A nanobody against a Brassicaceae FAS1 domain-containing protein

Target sequence: MISGDSFEDWSEAFLTTNDEVNGLSLTSTLFLPKTSVAGINATSRLVASYHIVPQCLNFSDISLMQPLSRLPTLLNGNSIVITNNSASDFTLDGVLISEPDLFVSPSIVIHRIASPFNFSHYGGDCRKCP

Starting nanobody, numbered sequentially along the chain: QVQLQESGGGVVGPGGSLRLACAFSGRTDSIKMLAWFRQTPGEERDFVAAITWRYGLTSYGDFVEGRFTITRDNAKNTVNLQMNFLKPEDTADYYCAASLEYFPRREYDYWGQGTQVTVSS

Modelled complex:
């Protein structure tokens, strides 16, 4: 679906996952895909949770991280991996951050990414958890 | 079509306060973001503050340094900018803007006519 505003789709899933966005304090980073994910419903809560890191990280914070570093997500047991930290081609889970620092505030930071993350391919940091 | 009307500009001494208001009308159900920009003659518009209409998330330009607060009143279709501790460099025309898309950076769809703020010593 190309014509939809992806933020509304993601914010609905985010709100049903964490009921604090509208008027409550939430310190998080959202990695927002350029396009909506088709069928964003109950399954999208898992997908949406994987796109949210429970701390505010602007691009300068992320850019200091080494390749293969991981960012824990709201999807328990799953983290995003830094796959390339080049200034011109910064990727997470192989996905480009196309518009870093799209929205920066004390409670939420939003970066646009080229396509949705695939946690079934990249997630699962719990294989090495204690 | 969306129309935006700013009010509340005026002349104030350094360290003073002003409250700007922006009323919008027309097809308002599609507005996603509202913002304030400012401009001095011959310069590009500077981003002052933005708010997501539905969610109330706010962002500010670096020069604001905690002095300004953007708020919204969904019932009255208004957005306000409380400006405190005003400095001479805050002198500018202040514009309200509205976007039909989230996070447009500087490419807002609708603009008001502006209201003049003058901070004089």
């Amino acid at each position: 679906m190309i014509s939809g505003d992806s933020f509304e789709d993601w914010s609905e899933a985010f709100l049903t996952t964490n009921d604090e966005v509208n008027g409550l304090s939430l310190t998080s980073t959202l990695f927002l895909p350029k396009t909506s994910v088709a069928g964003i419903n109950a399954t999208s809560r898992l997908v949406a949770s994987y796109h949210i890191v429970p701390q505010c990280l602007n691009f300068s914070d992320i850019s200091l991280m080494q390749p293969l570093s991981r960012l824990p997500t709201l999807l328990n047991g799953n983290s995003i991996v830094i796959t390339n930290n080049s200034a011109s081609d910064f990727t997470l889970d192989g996905v480009l951050i196309s518009e870093p620092d799209l929205f920066v505030s004390p409670s939420i930071v939003i970066h646009r990414i080229a396509s949705p993350f695939n946690f079934s391919h990249y997630g699962g940091d719990c294989r090495k958890c204690p | 079509q969306v129309q935006l009307q700013e009010s509340g500009g005026g002349v104030v001494g350094p360290g003073g306060s002003l409250r700007l208001a922006c009323a919008f009308s027309g097809r308002t159900d599609s507005i996603k973001m509202l913002a304030w920009f400012r401009q001095t003659p011959g310069e590009e518009r500077d981003f002052v503050a933005a708010i997501t209409w539905r969610y109330g998330l706010t962002s500010y330009g670096d020069f604001v340094e905690g002095r300004f607060t953007i708020t919204r009143d969904n019932a009255k279709n208004t957005v306000n900018l409380q400006m405190n501790f005003l400095k001479p460099e805050d002198t500018a025309d202040y514009y309200c803007a509205a976007s039909l898309e989230y996070f447009p950076r500087r490419e807002y769809d609708y603009w008001g006519q502006g209201t003049q703020v003058t901070v004089s010593s």

All structures and outcomes here were computed, and none was tested experimentally.

Trial 1. In CDR2, serine 59 was swapped to leucine. The serine had rested against target Phe103 and hydrogen-bonded to the backbone of target Val104. Predicted affinity declined from the starting design, which remained the reference. The variant found no reliable binding position, perhaps because leucine is bulkier and cannot make that hydrogen bond.

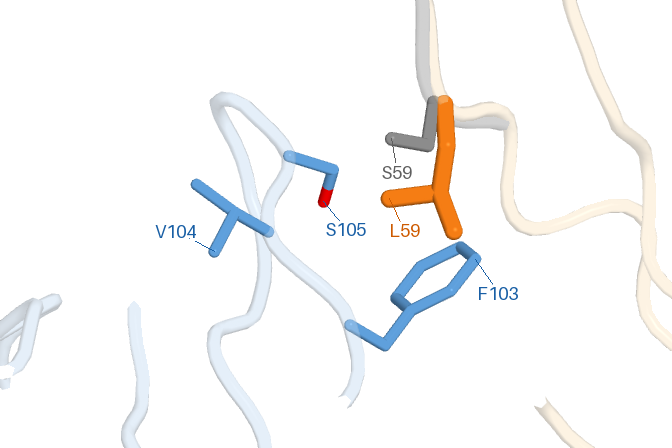
Serine 59 (gray) to leucine (orange), overlaid on the earlier pose, with target Phe103, Val104 and Ser105 (blue). Each close-up shows one of several predicted models, with close polar atoms joined by dashes; a bond that most other predictions lack is treated as absent in the text.

Trial 2. Tyrosine 55 in CDR2 went to glutamine. It had lain against Phe7, Ser11 and Leu15 in the target's helix, hydrogen-bonding to Ser11. The prediction was that this swap strengthened binding, and it became the reference. Glutamine kept Phe7 and the Ser11 bond but left Leu15, while binder Phe103 lost target Leu32. A slimmer polar side chain may fit better, though the contacts did not explain the gain.

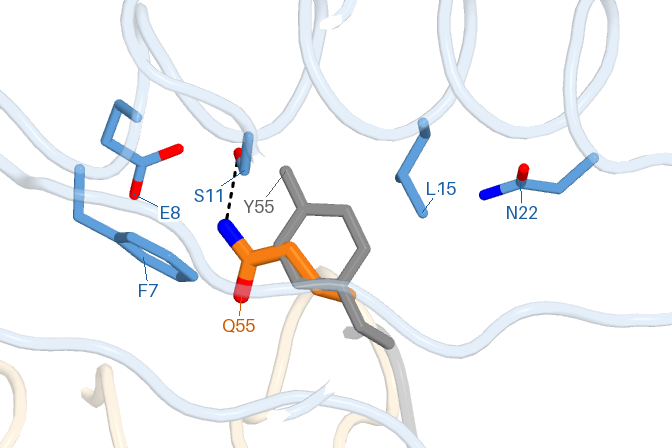
Tyrosine 55 to glutamine, with target Phe7, Ser11 and Leu15.

Trial 3. Threonine 58 went to alanine and, in CDR3, glutamate 101 to arginine and tyrosine 102 to histidine. Thr58 had grazed target Phe103 and Ser105, and Glu101 target Asp5. Tyr102 had contacted target Asp5, Phe7 and Glu8, hydrogen-bonding to Glu8. Introducing these swaps increased predicted affinity, and all were carried forward. Histidine kept those neighbours but bonded to Asp5 through side chain and backbone, while the other two stayed peripheral. Replacing an acid with a base near this acidic patch may also have helped.

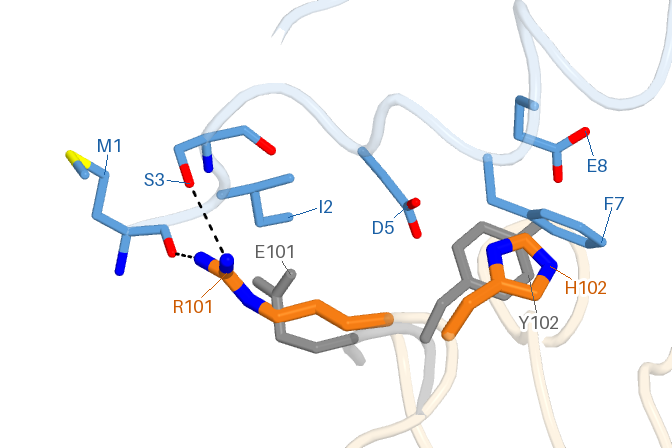
Tyrosine 102 to histidine and glutamate 101 to arginine, with target Asp5, Phe7 and Glu8.

Trial 4. Lysine 32 in CDR1 went to asparagine, leucine 57 to methionine and alanine 58 to leucine. On the target, Lys32 had formed a salt bridge with Glu8, Leu57 had packed against Phe103 and Ile108, and Ala58 had brushed Phe103 and Ser105. So edited, the binder was predicted to bind far less strongly, and the reference stood. No dependable pose emerged. Losing the lysine's charge was one possible cause.

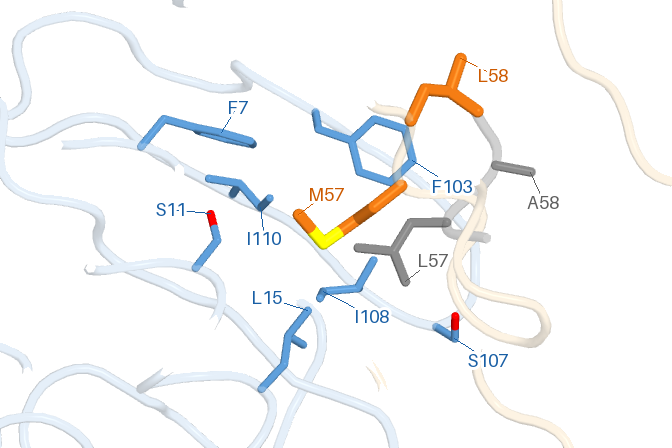
Leucine 57 to methionine and alanine 58 to leucine, with target Phe103 and Ile108.

Trial 5. Leucine 57 went to valine, arginine 101 to lysine and histidine 102 to phenylalanine. Leu57 had touched target Phe103 and Ile108, while Arg101 had skimmed target Asp5 and His102 had bonded to it. The variant was expected to bind more weakly than the reference and was dropped. Valine kept its partners, but the binder shifted, bringing Lys101 to target Glu8 and Phe102 along the helix from Glu8 to Leu15. Binder Lys32 and Arg54 lost their Glu8 salt bridges, which may have outweighed the new packing.

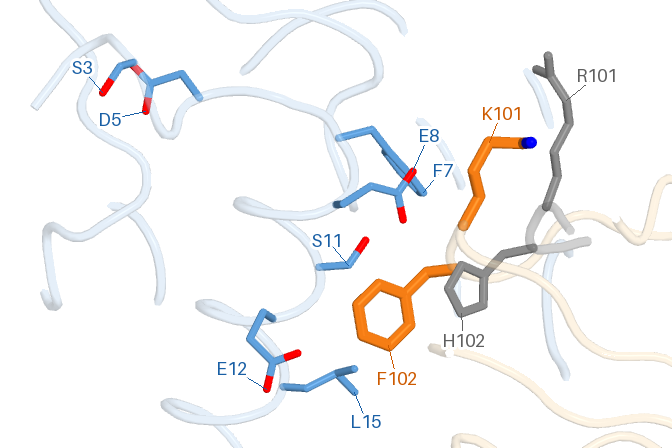
Histidine 102 to phenylalanine and arginine 101 to lysine, with target Asp5, Glu8 and Leu15.

Trial 6. Glutamine 55, which had touched target Phe7 and hydrogen-bonded to Ser11, went back to tyrosine. The variant showed reduced predicted binding, so glutamine stayed. Tyrosine reached only target Leu15, and new binder contacts with target Arg112 and Glu99 apparently did not compensate. Glutamine had now been favored in two backgrounds.

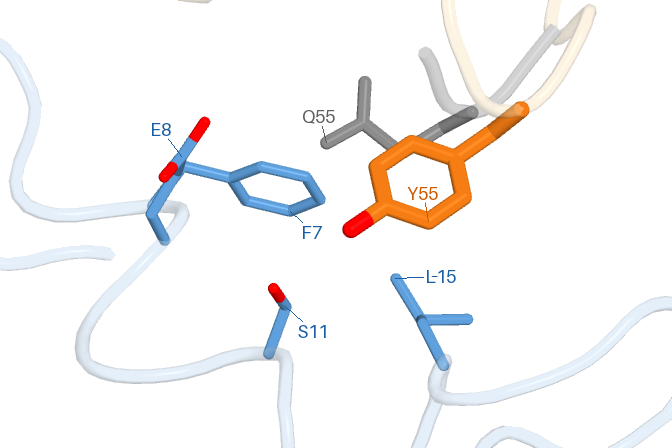
Glutamine 55 to tyrosine, with target Phe7, Ser11 and Leu15.

Trial 7. Arginine 54 went to histidine, arginine 101 to threonine and phenylalanine 103 to histidine. Arg54 had paired with target Glu8 and Glu12, and Arg101 had grazed Asp5. The CDR3 phenylalanine had nestled among target Phe7, Leu102, Phe103 and Ile110. Predicted affinity fell far below the reference, which was kept. The binder had no settled placement, plausibly because it lost positive charge and put a polar ring in a hydrophobic patch.

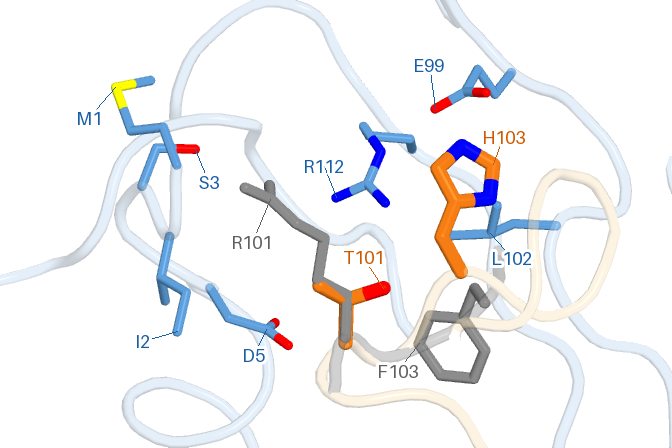
Phenylalanine 103 to histidine and arginine 101 to threonine, overlaid on the earlier pose, with target Asp5 and Leu102.

Trial 8. Glutamine 55 went to lysine, arginine 101 to glutamate and histidine 102 to phenylalanine. Gln55 had bonded to target Ser11, and the other two had faced target Asp5. The modelling suggested that these swaps greatly weakened binding, and none was kept. The pose was uncertain. An acid near Asp5 and the loss of histidine's side-chain bond may both have contributed.

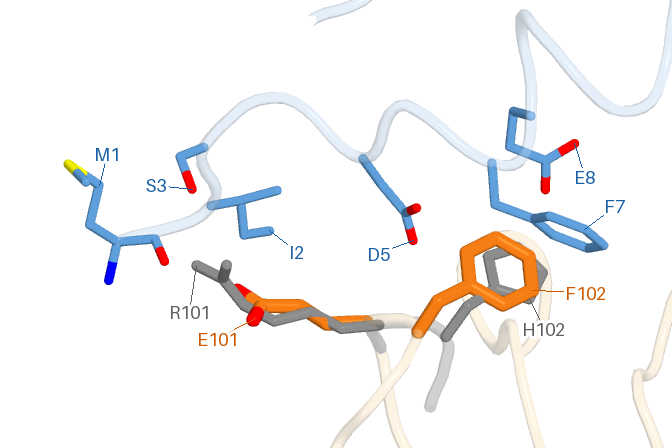
Histidine 102 to phenylalanine and arginine 101 to glutamate, overlaid on the earlier pose, with target Asp5 and Glu8.

Trial 9. Serine 59 went to leucine, arginine 101 to aspartate and histidine 102 to lysine. Ser59 had held the target's Val104 backbone, Arg101 had lain near Asp5, and His102 had bonded to Asp5. Introducing them sharply decreased predicted affinity, leaving the reference in place. No clear binding mode appeared, as with Leu59 alone, so the other swaps could not be judged.

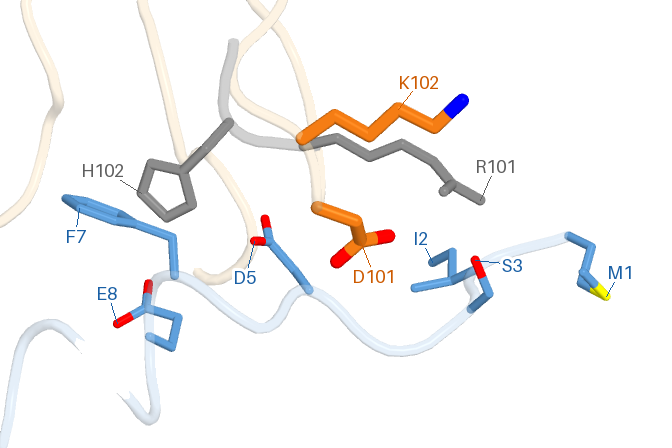
Histidine 102 to lysine and arginine 101 to aspartate, overlaid on the earlier pose, with target Asp5 and Glu8.

Trial 10. Leucine 57 went to glycine, arginine 101 to tyrosine and phenylalanine 103 to methionine. Leu57 and binder Phe103 had both packed against target Phe103, and Arg101 had brushed target Asp5. With these swaps, the binder was expected to bind much less strongly, and they were discarded. It could not be placed with confidence, possibly because two hydrophobic contacts were thinned at once.

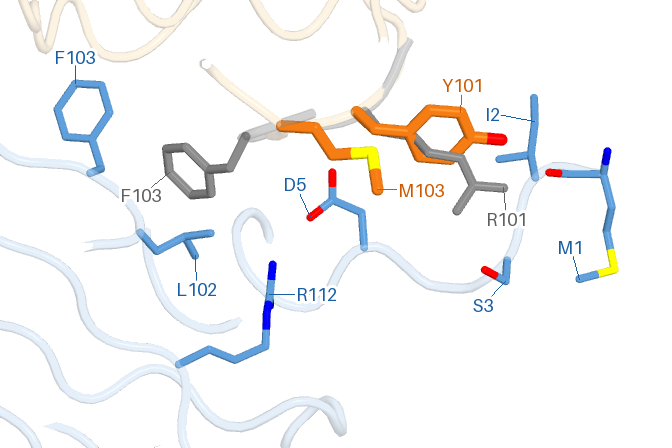
Phenylalanine 103 to methionine and arginine 101 to tyrosine, overlaid on the earlier pose, with target Asp5, Leu102 and Phe103.

Trial 11. Lysine 32 went to arginine, leucine 57 to glycine and arginine 105 in CDR3 to asparagine. On the target, Lys32 had paired with Glu8, Leu57 had covered Phe103 and Ile108, and Arg105 had skirted Glu99 to Leu102. Weaker binding was expected, and the reference held. In a shifted pose, Arg32 bridged target Glu8 and Glu12, and Asn105 bonded to Glu99. Glycine, however, scarcely reached target Phe103, Gln55 left Phe7 and Ser11, and Arg54 left Glu8, losses that probably outweighed the gains.

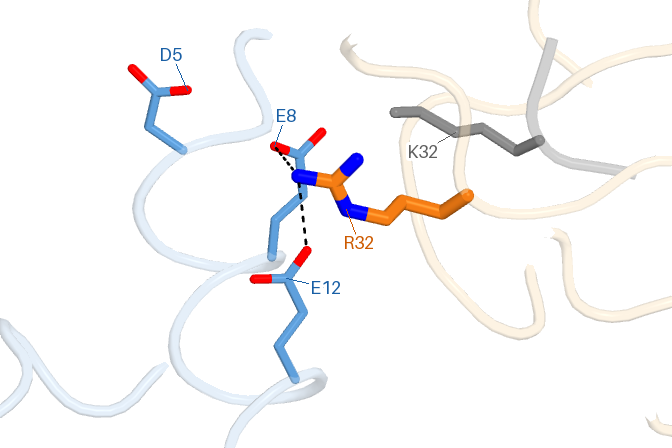
Lysine 32 to arginine, with target Asp5, Glu8 and Glu12.

Trial 12. Arginine 54 and glutamine 55 each went to lysine, and histidine 102 to aspartate. They had engaged target Glu8 and Glu12, Phe7 and Ser11, and Asp5 through Glu8, respectively. The variant showed greatly reduced predicted binding and was set aside. The binder moved, and although Lys55 paired with target Asp19, Lys54 made no lasting contact, Asp102 only grazed Ser11 and Lys32 lost Glu8. The acidic helix may have repelled the aspartate.

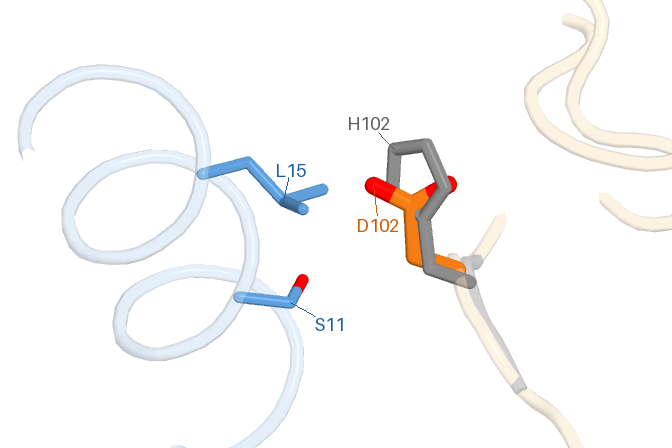
Histidine 102 to aspartate, the old binder overlaid on the new pose, with target Ser11 and Leu15.

Trial 13. Phenylalanine 103, lodged among target Phe7, Leu102, Phe103 and Ile110, went to glutamate. Predicted affinity declined, and the reference was retained. Glutamate formed a salt bridge with target Arg112 but sat near the like-charged Glu99, and binder Ser59 lost its backbone bond. An ion pair seemed a poor substitute for hydrophobic packing.

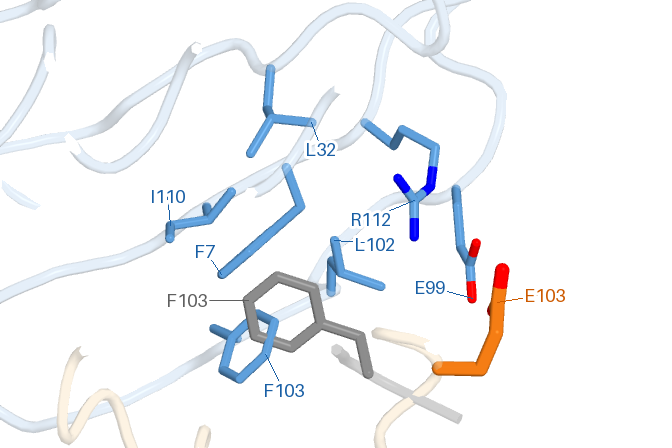
Phenylalanine 103 to glutamate, with target Glu99, Phe103 and Arg112.

Trial 14. Phenylalanine 103, in that same hydrophobic patch, went to tyrosine. The prediction was that this weakened binding, so phenylalanine stayed. Tyrosine kept target Leu102, Phe103 and Ile110 and made a backbone bond to Arg112, but left Phe7. The pose shifted, and binder Lys32 and Arg54 lost their Glu8 salt bridges. The added hydroxyl was perhaps hard to accommodate.

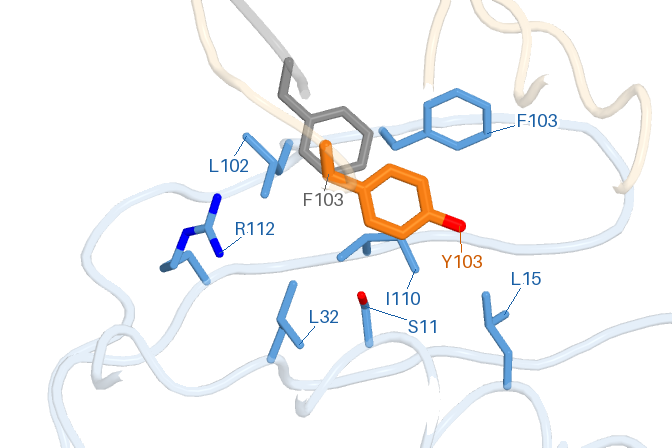
Phenylalanine 103 to tyrosine, with target Leu102, Phe103, Ile110 and Arg112.

Trial 15. Methionine 33 in CDR1 went to leucine, leucine 57 to phenylalanine and histidine 102 to tryptophan. Met33 and Leu57 had touched target Phe103, Leu57 also Ile108, and His102 had bonded to Asp5. Introducing these swaps increased predicted affinity, giving a new reference. Leu33 kept its contact and Phe57 added target Ser107. Trp102 lay along target Glu8, Ser11 and Leu15, bonding to Glu12 and, through its backbone, Glu8. Gln55 traded Phe7 and Ser11 for Asp19, and Arg54 lost Glu8. Broader aromatic packing probably helped, though no swap was tested alone.

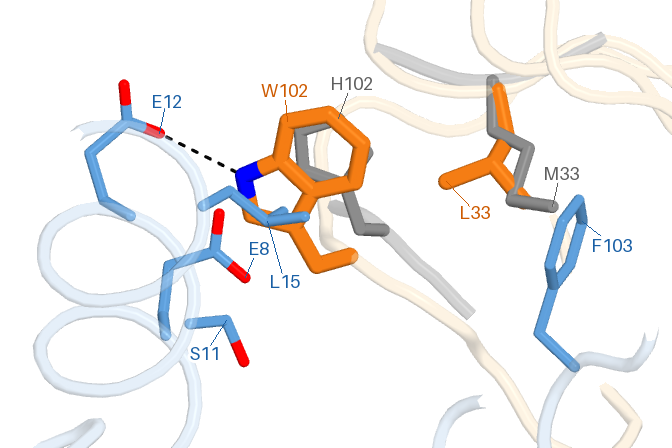
Histidine 102 to tryptophan and methionine 33 to leucine, the old binder overlaid on the new pose, with target Glu12, Leu15 and Phe103.

That design was the best overall, predicted to bind far better than the start, with moderate confidence in its interface.

Final sequence: QVQLQESGGGVVGPGGSLRLACAFSGRTDSIKLLAWFRQTPGEERDFVAAITWRQGFASYGDFVEGRFTITRDNAKNTVNLQMNFLKPEDTADYYCAASLRWFPRREYDYWGQGTQVTVSS

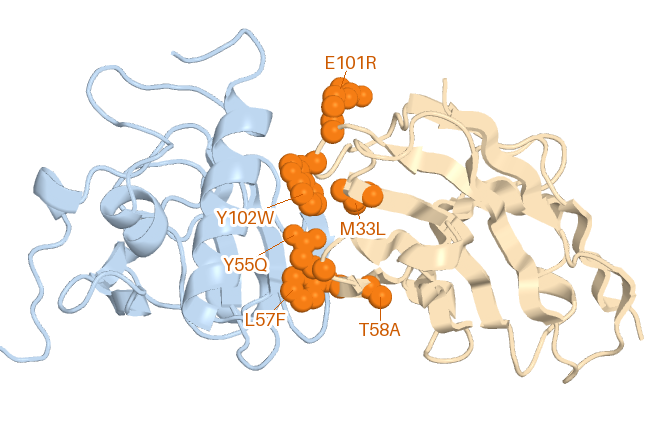
The final complex, target pale blue and binder pale orange, with changed side chains as orange spheres.

The predictions favored covering the target's hydrophobic strands around Phe103 while hydrogen-bonding to its acidic helix. Binder position 103 did best as phenylalanine, reaching target Phe7, Leu15, Leu32, Leu102, Phe103 and Ile110. Hydrophobic side chains at binder 33 and 57 also covered target Phe103, and a small serine at 59 held the Val104 backbone. Along the helix, glutamine was preferred to tyrosine at binder 55, and the best design had tryptophan at 102, combining packing with hydrogen bonds. Its Arg101 lay against target Glu8, and its Arg105 paired with Glu99.

The predictions argued against leucine at binder 59 and against glutamate or tyrosine at 103. On weaker evidence, from combined swaps, they also disfavored shrinking 57 and placing acids at 101 or 102.